The target is a bacterial acyl carrier protein, a small protein of the kind that holds growing acyl chains during biosynthesis. The binder is a nanobody (VHH).

Target sequence: MSTTAVPATDIKASVKEYILTKFLPGEDPNMLEDTTPLITGGVLDSISTVELVSFLEEQYGVEFEAHEMSADYLDTLDQIAATVQSKSA

Starting nanobody sequence: QVQLQESGGGLVQAGGSLRLSCVASGRISSKILSVWFRQAPGKERKFVAAILRKTSLSAESVKGRFTISRDNAKNTVHLQMNSLKPEDTAVYYCHSRDVDTGDEYWGKGTQVTVSS

The predicted pose of the binder on its target:
Amino acid sequence: MSTTAVPATDIKASVKEYILTKFLPGEDPNMLEDTTPLITGGVLDSISTVELVSFLEEQYGVEFEAHEMSADYLDTLDQIAATVQSKSA
Amino acid sequence: QVQLQESGGGLVQAGGSLRLSCVASGRISSKILSVWFRQAPGKERKFVAAILRKTSLSAESVKGRFTISRDNAKNTVHLQMNSLKPEDTAVYYCHSRDVDTGDEYWGKGTQVTVSS
Repeated sequence: MSTTAVPATDIKASVKEYILTKFLPGEDPNMLEDTTPLITGGVLDSISTVELVSFLEEQYGVEFEAHEMSADYLDTLDQIAATVQSKSA
Repeated sequence: QVQLQESGGGLVQAGGSLRLSCVASGRISSKILSVWFRQAPGKERKFVAAILRKTSLSAESVKGRFTISRDNAKNTVHLQMNSLKPEDTAVYYCHSRDVDTGDEYWGKGTQVTVSS
């Protein structure tokens, strides 16, 4: 394990690509900004949230609790990156 | 060809429990997204619970009452249904998708009827 945390910009870039590829194929990438509401904005539903969290757990070696699989933690790229960083420390 | 077969449905009194099973003919890997849906007569099919690897989530309407789980050794996904209510009456469908290939599979459904 590196002593250097994964930068938020790297996490956001990886998650953005994942969401665009898996859930928004053919959509304008500019619709997905760092503050775009994902769950409350209808980009993610319950099933895609499970897929996203499984991806995060595998990619970053973190574990999510049930209450963290919600808009309080995962509603924007900014929030997702912060949540992943907090669990990686 | 992968086929999904649900079992464990039936008639149960309110407050009771049922355990649904969905057995795949073929391998279910850790990269299979498994979902339970339900559909009451004349209603839209609704999400109940999903599992991928160790990550799972249940619909808010069944949270705390229904639990999805997977037994990879038996190629089986379960839905444990506790504290059943008449509004849980529906046909329950098992659905799986291989997240790498995109291949999708549906069961034919199992009836759950909860009497008051």

The site is a mostly helical stretch of the target, with the nonpolar Ile47 and Val50 lying near the acidic Glu51, Glu57 and Glu58, and with Glu63 and Met69 in the adjoining loop. Residues are numbered sequentially along each chain, without an antibody numbering scheme. Each step mutates the best nanobody so far, called the parent. All structures and effects here are model predictions, and none has been checked by experiment.

## Step 1: V99I

Val99, in the binder's CDR3, only grazes the target's Lys22 and Glu51. V99I lengthens it by one carbon. The variant's engagement with the target likely intensifies, and it becomes the parent.

The backbone of Ile99 now forms a hydrogen bond with the target's Lys22. The side chain does not make this bond, so its contribution is probably indirect, perhaps through how the loop settles.

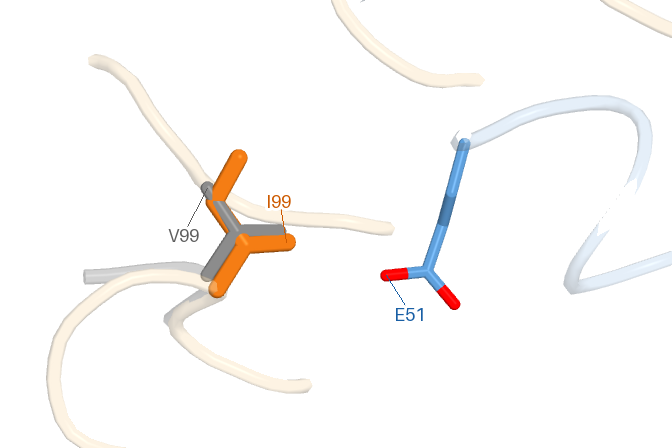
V99I beside the target's Glu51, with the old side chain in gray, the new one in orange and the target in blue. Here and below, any dashes link polar atoms that lie close in one sampled model; the description keeps to bonds found in a majority of the models.

## Step 2: R97H

The binder's Arg97, also in CDR3, forms a salt bridge with the target's Glu51. With R97H in place, binding drops sharply, per the model, and the parent stays.

His97 keeps no stable contact with the target. Histidine is shorter than arginine and mostly uncharged at neutral pH, so it probably lacks both the reach and the charge to pair with the glutamate.

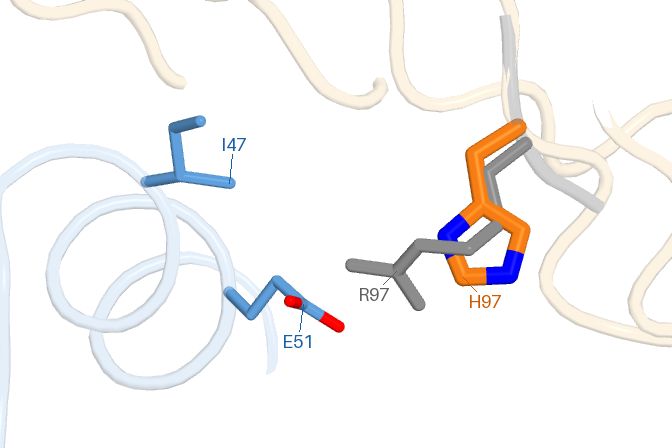
R97H with the target's Ile47 and Glu51.

## Step 3: L52V, T55Y, R97K

In the binder's CDR2, Leu52 rests against the target's Glu51 and Ser54. Thr55 touches the target's Val50, Val53, Ser54 and Met69 and hydrogen-bonds to Glu57, while Arg97 pairs with Glu51. Judged against the parent, L52V, T55Y and R97K together confer much weaker predicted binding and are not kept.

Lys97 preserves the salt bridge. Val52 trades Glu51 for Val50, and Tyr55 leaves Val50 while reaching the target's Phe64 and hydrogen-bonding to its backbone. Elsewhere, the binder's Lys31 and Lys54 gain salt bridges, and its Arg53 stops packing against Glu58. With so many gains, the contacts do not readily explain the decline.

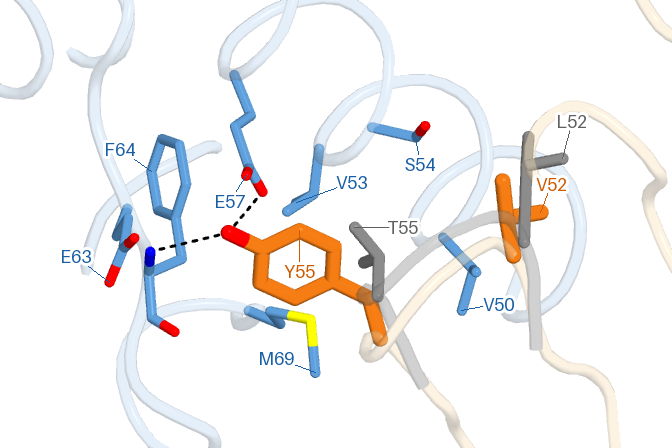
T55Y and L52V among the target's Val50, Val53, Ser54, Glu57, Glu63, Phe64 and Met69.

## Step 4: I51L, L52F, S56R

These mutations all lie in CDR2. The binder's Ile51 and Ser56 brush the target's Val50, Ser56 also skims Met69, and Leu52 lies on Glu51 and Ser54. The variant's engagement with the target likely fades a great deal, so the parent is unchanged.

The model cannot place this nanobody reliably. Phenylalanine and arginine both add bulk and may crowd the loop against the helix, but their effects cannot be separated from each other or from I51L.

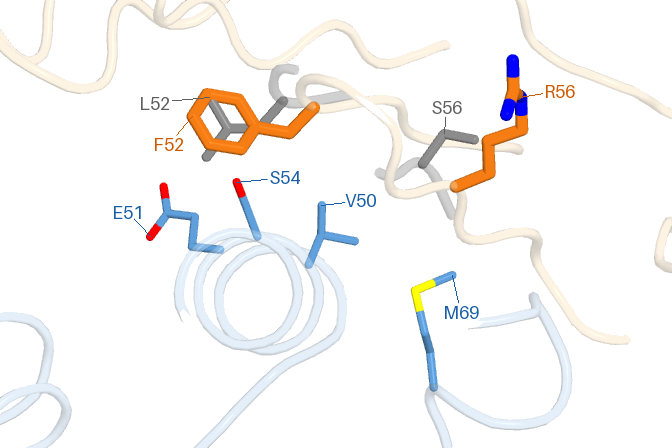
L52F and S56R near the target's Val50, Glu51, Ser54 and Met69.

## Step 5: A50D

The binder's Ala50, in CDR2, makes only glancing contact with the target's Val50. When A50D is tried, modelled binding falls steeply, and the mutation is dropped.

No dependable bound structure emerges. Aspartate would put a larger, negatively charged group beside a nonpolar patch on an acidic surface, probably with little access to water. Even a residue that hardly touches the target can be sensitive to replacement.

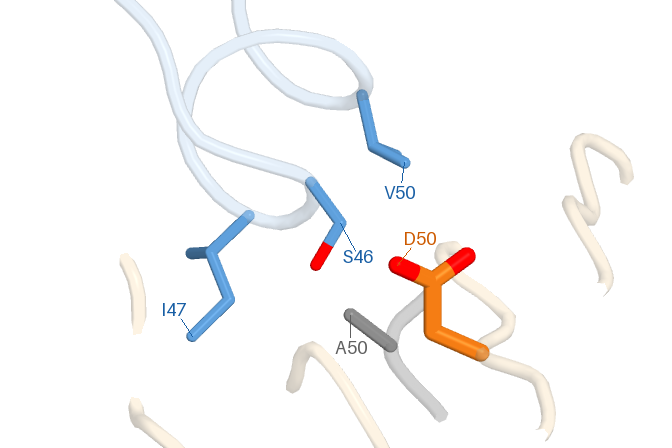
A50D facing the target's Ser46, Ile47 and Val50.

## Step 6: A50L, R97F

A50L replaces the binder's alanine at the edge of the target's Val50, and R97F replaces the arginine paired with Glu51. Compared with the parent, the pair confers greatly diminished binding in the prediction and is set aside.

The binding geometry is uncertain. Phenylalanine cannot form a salt bridge, which in light of step 2 could be enough to account for the loss. Leucine may also be too large for position 50.

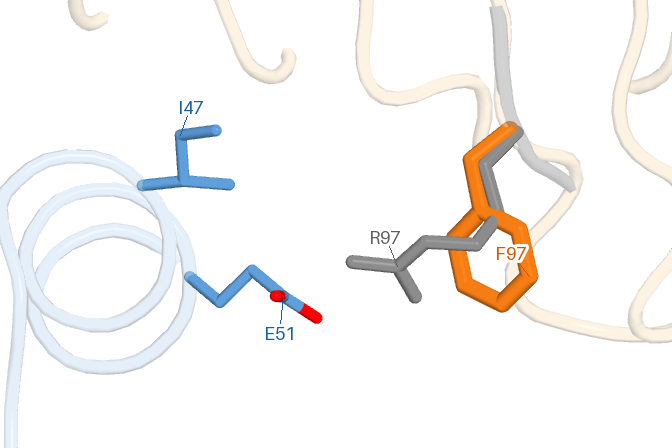
R97F, overlaid on the parent's pose, with the target's Ile47 and Glu51.

## Step 7: L33I, L52K, L57F

The binder's Leu33, in CDR1, contacts the target's Ile47 and Glu51. In CDR2, Leu52 covers Glu51 and Ser54, and Leu57 lies across Ser46, Val50 and Met69. Engagement by this triple mutant is expected to weaken greatly, and the parent stands.

The model settles on no trustworthy arrangement. Lysine might seem a good partner for the target's Glu51, but it gives up leucine's branched nonpolar shape, and the ring at position 57 needs extra room. No single mutation can be blamed.

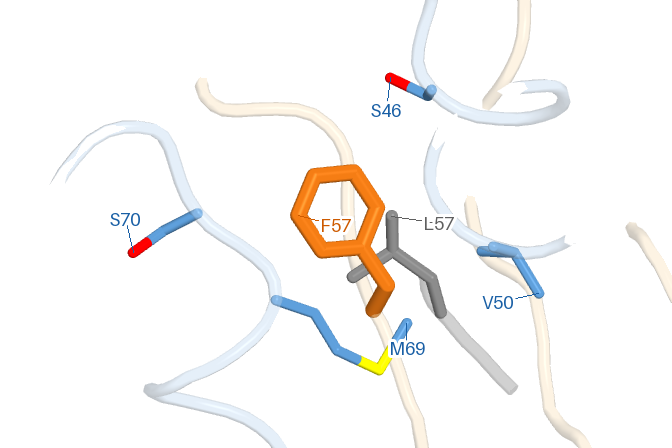
L57F near the target's Ser46, Val50, Met69 and Ser70.

## Step 8: V35L

The binder's Val35, in CDR1, sits against the target's Ile47, which the framework residues Phe37 and Phe47 also touch. With V35L, binding drops far below the parent's, per the model, so valine stays.

The complex can no longer be predicted with confidence. Leucine is just one carbon larger and branches farther from the backbone, which suggests that the fit around the target's Ile47 is tight and sensitive to shape.

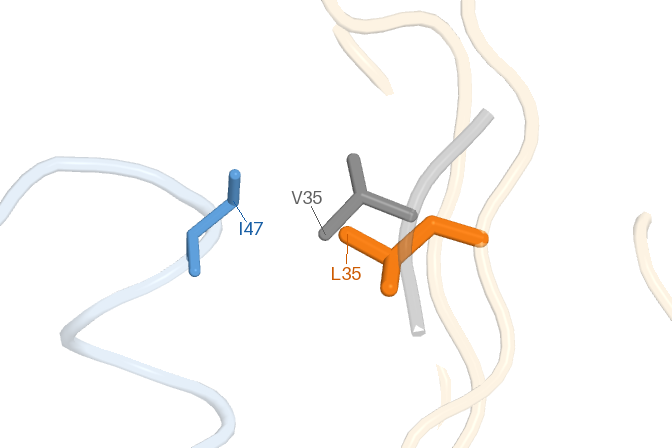
V35L next to the target's Ile47.

## Step 9: L52W, L57F

The binder's Leu52 meets the target's Glu51 and Ser54, and its Leu57 meets Ser46, Val50 and Met69. L52W and L57F make both aromatic. Judged against the parent, they confer much poorer predicted binding and go no further.

Again there is no reliable placement. Both leucines already lie against the target, so the larger, rigid rings may hold the two surfaces apart.

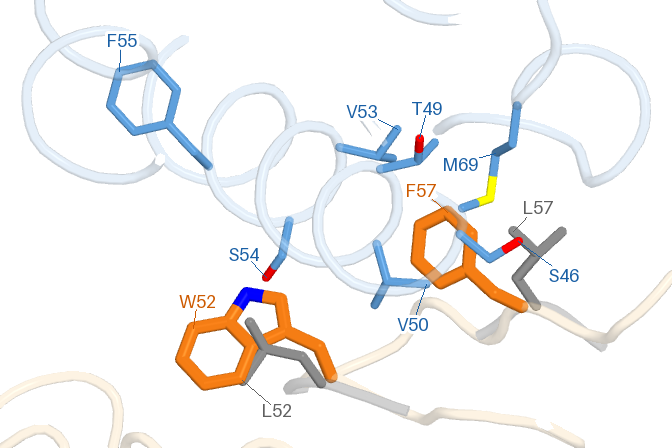
L57F and L52W, overlaid on the parent's pose, with the target's Ser46, Thr49, Val50, Val53, Ser54, Phe55 and Met69.

## Step 10: A50Y, S56G

The binder's Ala50 and Ser56 both lightly touch the target's Val50, and Ser56 also grazes Met69. A50Y adds a large ring, while S56G removes a side chain. The variant's engagement with the target likely fades markedly, and the parent is retained.

How it would dock is unclear. Tyrosine probably overfills the space at position 50, and glycine may loosen CDR2 as well.

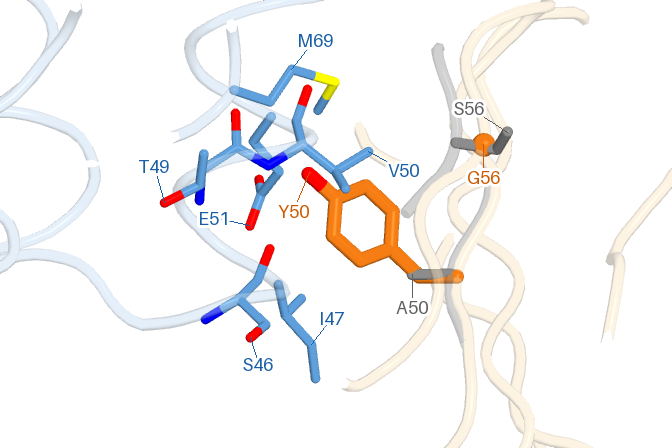
A50Y and S56G, overlaid on the parent's pose, with the target's Ser46, Ile47, Thr49, Val50, Glu51 and Met69.

## Step 11: V35F, A50V, L52Y

All three mutations enlarge binder residues: Val35 on the target's Ile47, Ala50 just beside Val50, and Leu52 on Glu51 and Ser54. When they are tried together, computed binding drops heavily, and none is carried forward.

The model finds no convincing complex. Crowding is a plausible cause, since even leucine at position 35 is poorly tolerated in step 8.

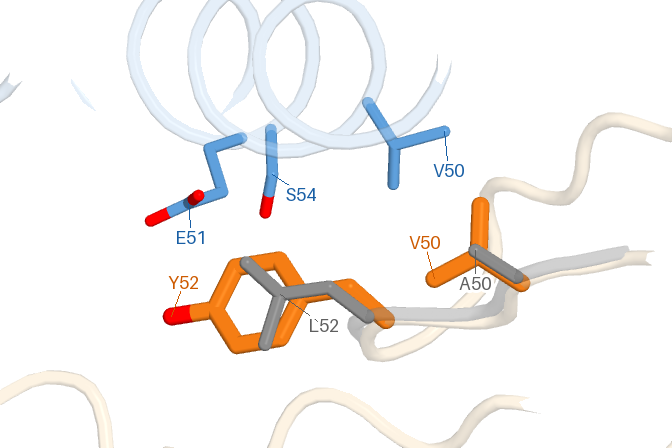
L52Y and A50V, overlaid on the parent's pose, with the target's Val50, Glu51 and Ser54.

## Step 12: K31S, K54R

Neither Lys31 in the binder's CDR1 nor Lys54 in its CDR2 holds a lasting contact in the parent, although Lys54 pairs with the target's Glu63 in the starting design. Relative to the parent, K31S with K54R confers improved predicted binding, and this variant takes over.

Ser31 stays clear of the target. Arg54 forms salt bridges with the target's Glu57 and Glu63 and hydrogen-bonds to the backbone of Val62. Arginine's broad guanidinium group can engage several acceptors at once, making it the likelier contributor, though it is not tested alone.

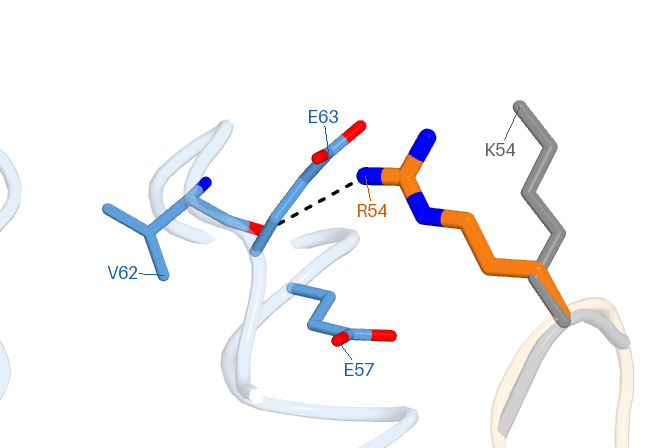
K54R with the target's Glu57, Val62 and Glu63.

## Step 13: L52V, R54N, I99P

The binder's Leu52 lies on the target's Glu51 and Ser54, Arg54 links to Glu57, Val62 and Glu63, and Ile99 only skims Lys22 and Glu51 in this parent. The triple mutant's engagement with the target likely fades, so the step 12 design remains the parent.

Asn54, short and neutral, loses the arginine's contacts. Val52 adds a contact with the target's Val50, the backbone of Pro99 hydrogen-bonds to Lys22, and the binder's Arg53 gains a salt bridge with Glu58. These gains apparently do not make up for the loss at position 54, though the smaller residue at 52 may also cost something.

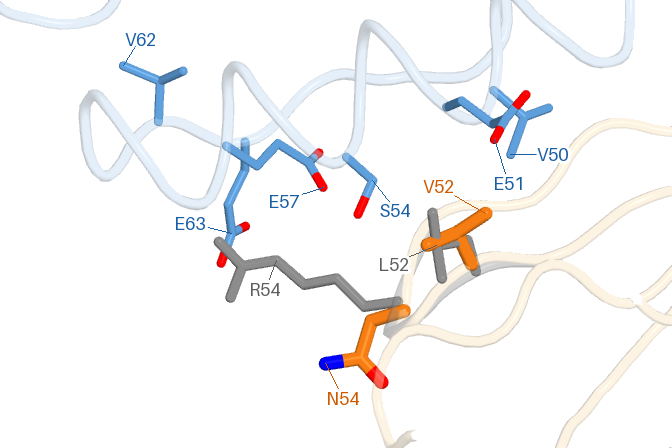
L52V and R54N with the target's Val50, Glu51, Ser54, Glu57, Val62 and Glu63.

## Step 14: I32T, L33I, T55V

In CDR1, the binder's Ile32 has no steady partner, and Leu33 touches the target's Ile47 and Glu51. In CDR2, Thr55 sits among the target's Val50, Val53, Ser54 and Met69 and hydrogen-bonds to Glu57. With I32T, L33I and T55V, binding rises, per the model, and all three enter the parent.

Thr32 stays off the target, Ile33 shifts onto Val50, and Ile99 now presses against Glu51. Val55 gives up the hydrogen bond but keeps the same neighbors, including Glu57. Replacing a hydroxyl with a methyl plausibly suits this largely nonpolar spot, although the credit belongs to the set. L33I also appears in step 7, so the other mutations there look more suspect.

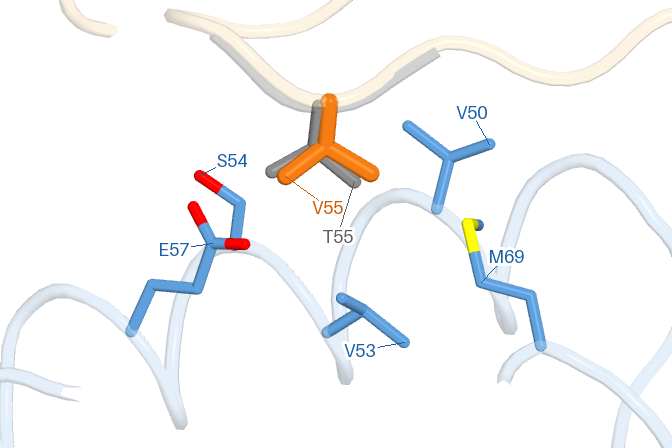
T55V among the target's Val50, Val53, Ser54, Glu57 and Met69.

## Step 15: I28L, I99T

The binder's Ile28, in CDR1, has no persistent target contact. Ile99 leans on the target's Glu51 and hydrogen-bonds to Lys22 through its backbone. Judged against the parent, I28L and I99T confer essentially no change in predicted binding, and the parent is kept.

Leu28 remains out of contact, and Thr99 reproduces the isoleucine's interactions. A backbone hydrogen bond needs no particular side chain, which may explain the tolerance.

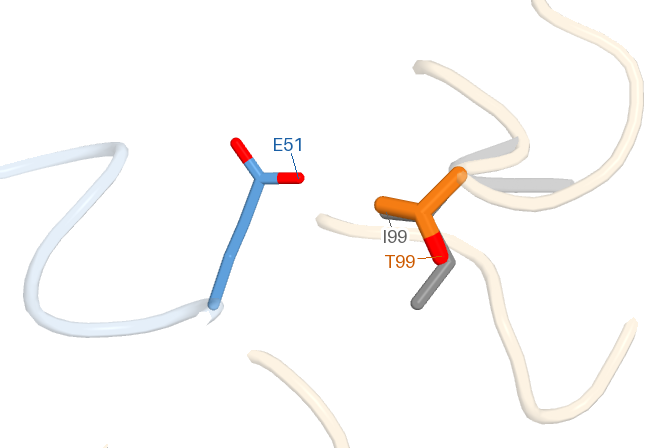
I99T beside the target's Glu51.

## Step 16: L52E, L57I

The binder's Leu52 rests on the target's Glu51 and Ser54, and Leu57 on Ser46, Val50 and Met69. With L52E and L57I, engagement likely weakens greatly, and neither is adopted.

Ile57 keeps the leucine's partners. Glu52 hydrogen-bonds to the target's Ser54 but brings a negative charge close to Glu51. That repulsion is the most plausible cause, despite new contacts from the binder's Ile33 to Glu51 and from its Arg53 to Glu58.

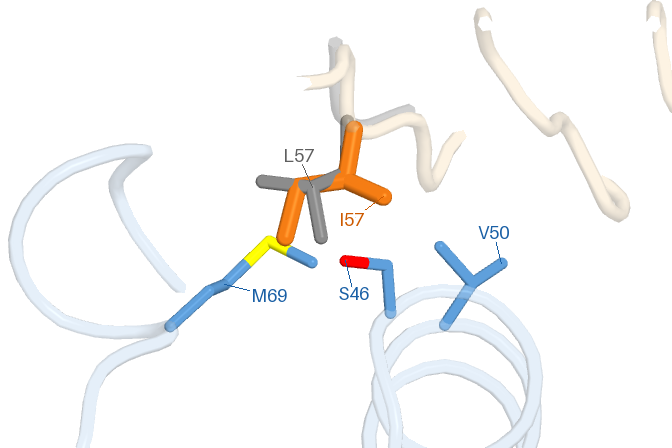
L57I with the target's Ser46, Val50 and Met69.

## The resulting design

The best design overall comes from step 14 and carries K31S, I32T, L33I, K54R, T55V and V99I. Its predicted binding is far better than the starting nanobody's, and the model is confident in its interface.

Final nanobody sequence: QVQLQESGGGLVQAGGSLRLSCVASGRISSSTISVWFRQAPGKERKFVAAILRRVSLSAESVKGRFTISRDNAKNTVHLQMNSLKPEDTAVYYCHSRDIDTGDEYWGKGTQVTVSS

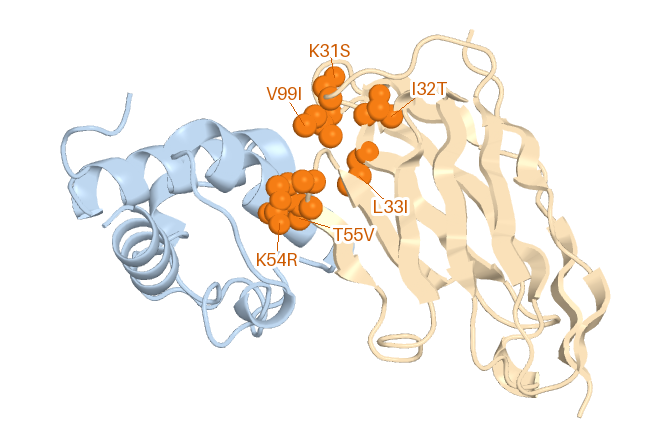
The whole final complex, with the target in pale blue, the binder in pale orange and the side chains that differ from the start as orange spheres.

## What the target wants

The predictions favor closely fitted nonpolar side chains over the helical patch. The binder's Val35, Phe37 and Phe47 surround the target's Ile47, while Ile33, Val55 and Leu57 gather around Val50, with the last two extending to Met69. The binder's Leu52 covers Glu51 and Ser54. Every variant that replaces it fares worse, though each also carries other mutations.

Around that patch, the predictions favor long, positive side chains facing the glutamates. The binder's Arg97 pairs with Glu51, Arg54 pairs with Glu57 and lies against Glu63, and Arg53 rests on Glu58 while hydrogen-bonding to Ser54. Binder position 99 reaches the target's Lys22 through its backbone and appears to accept threonine as well as isoleucine.

The predictions argue against enlarging the binder's Val35 or Ala50, placing acids at 50 or 52, and losing the positive charge at 97 or 54. Aromatic rings at 52, 55 and 57 also look unfavorable, although they are tested only in combinations.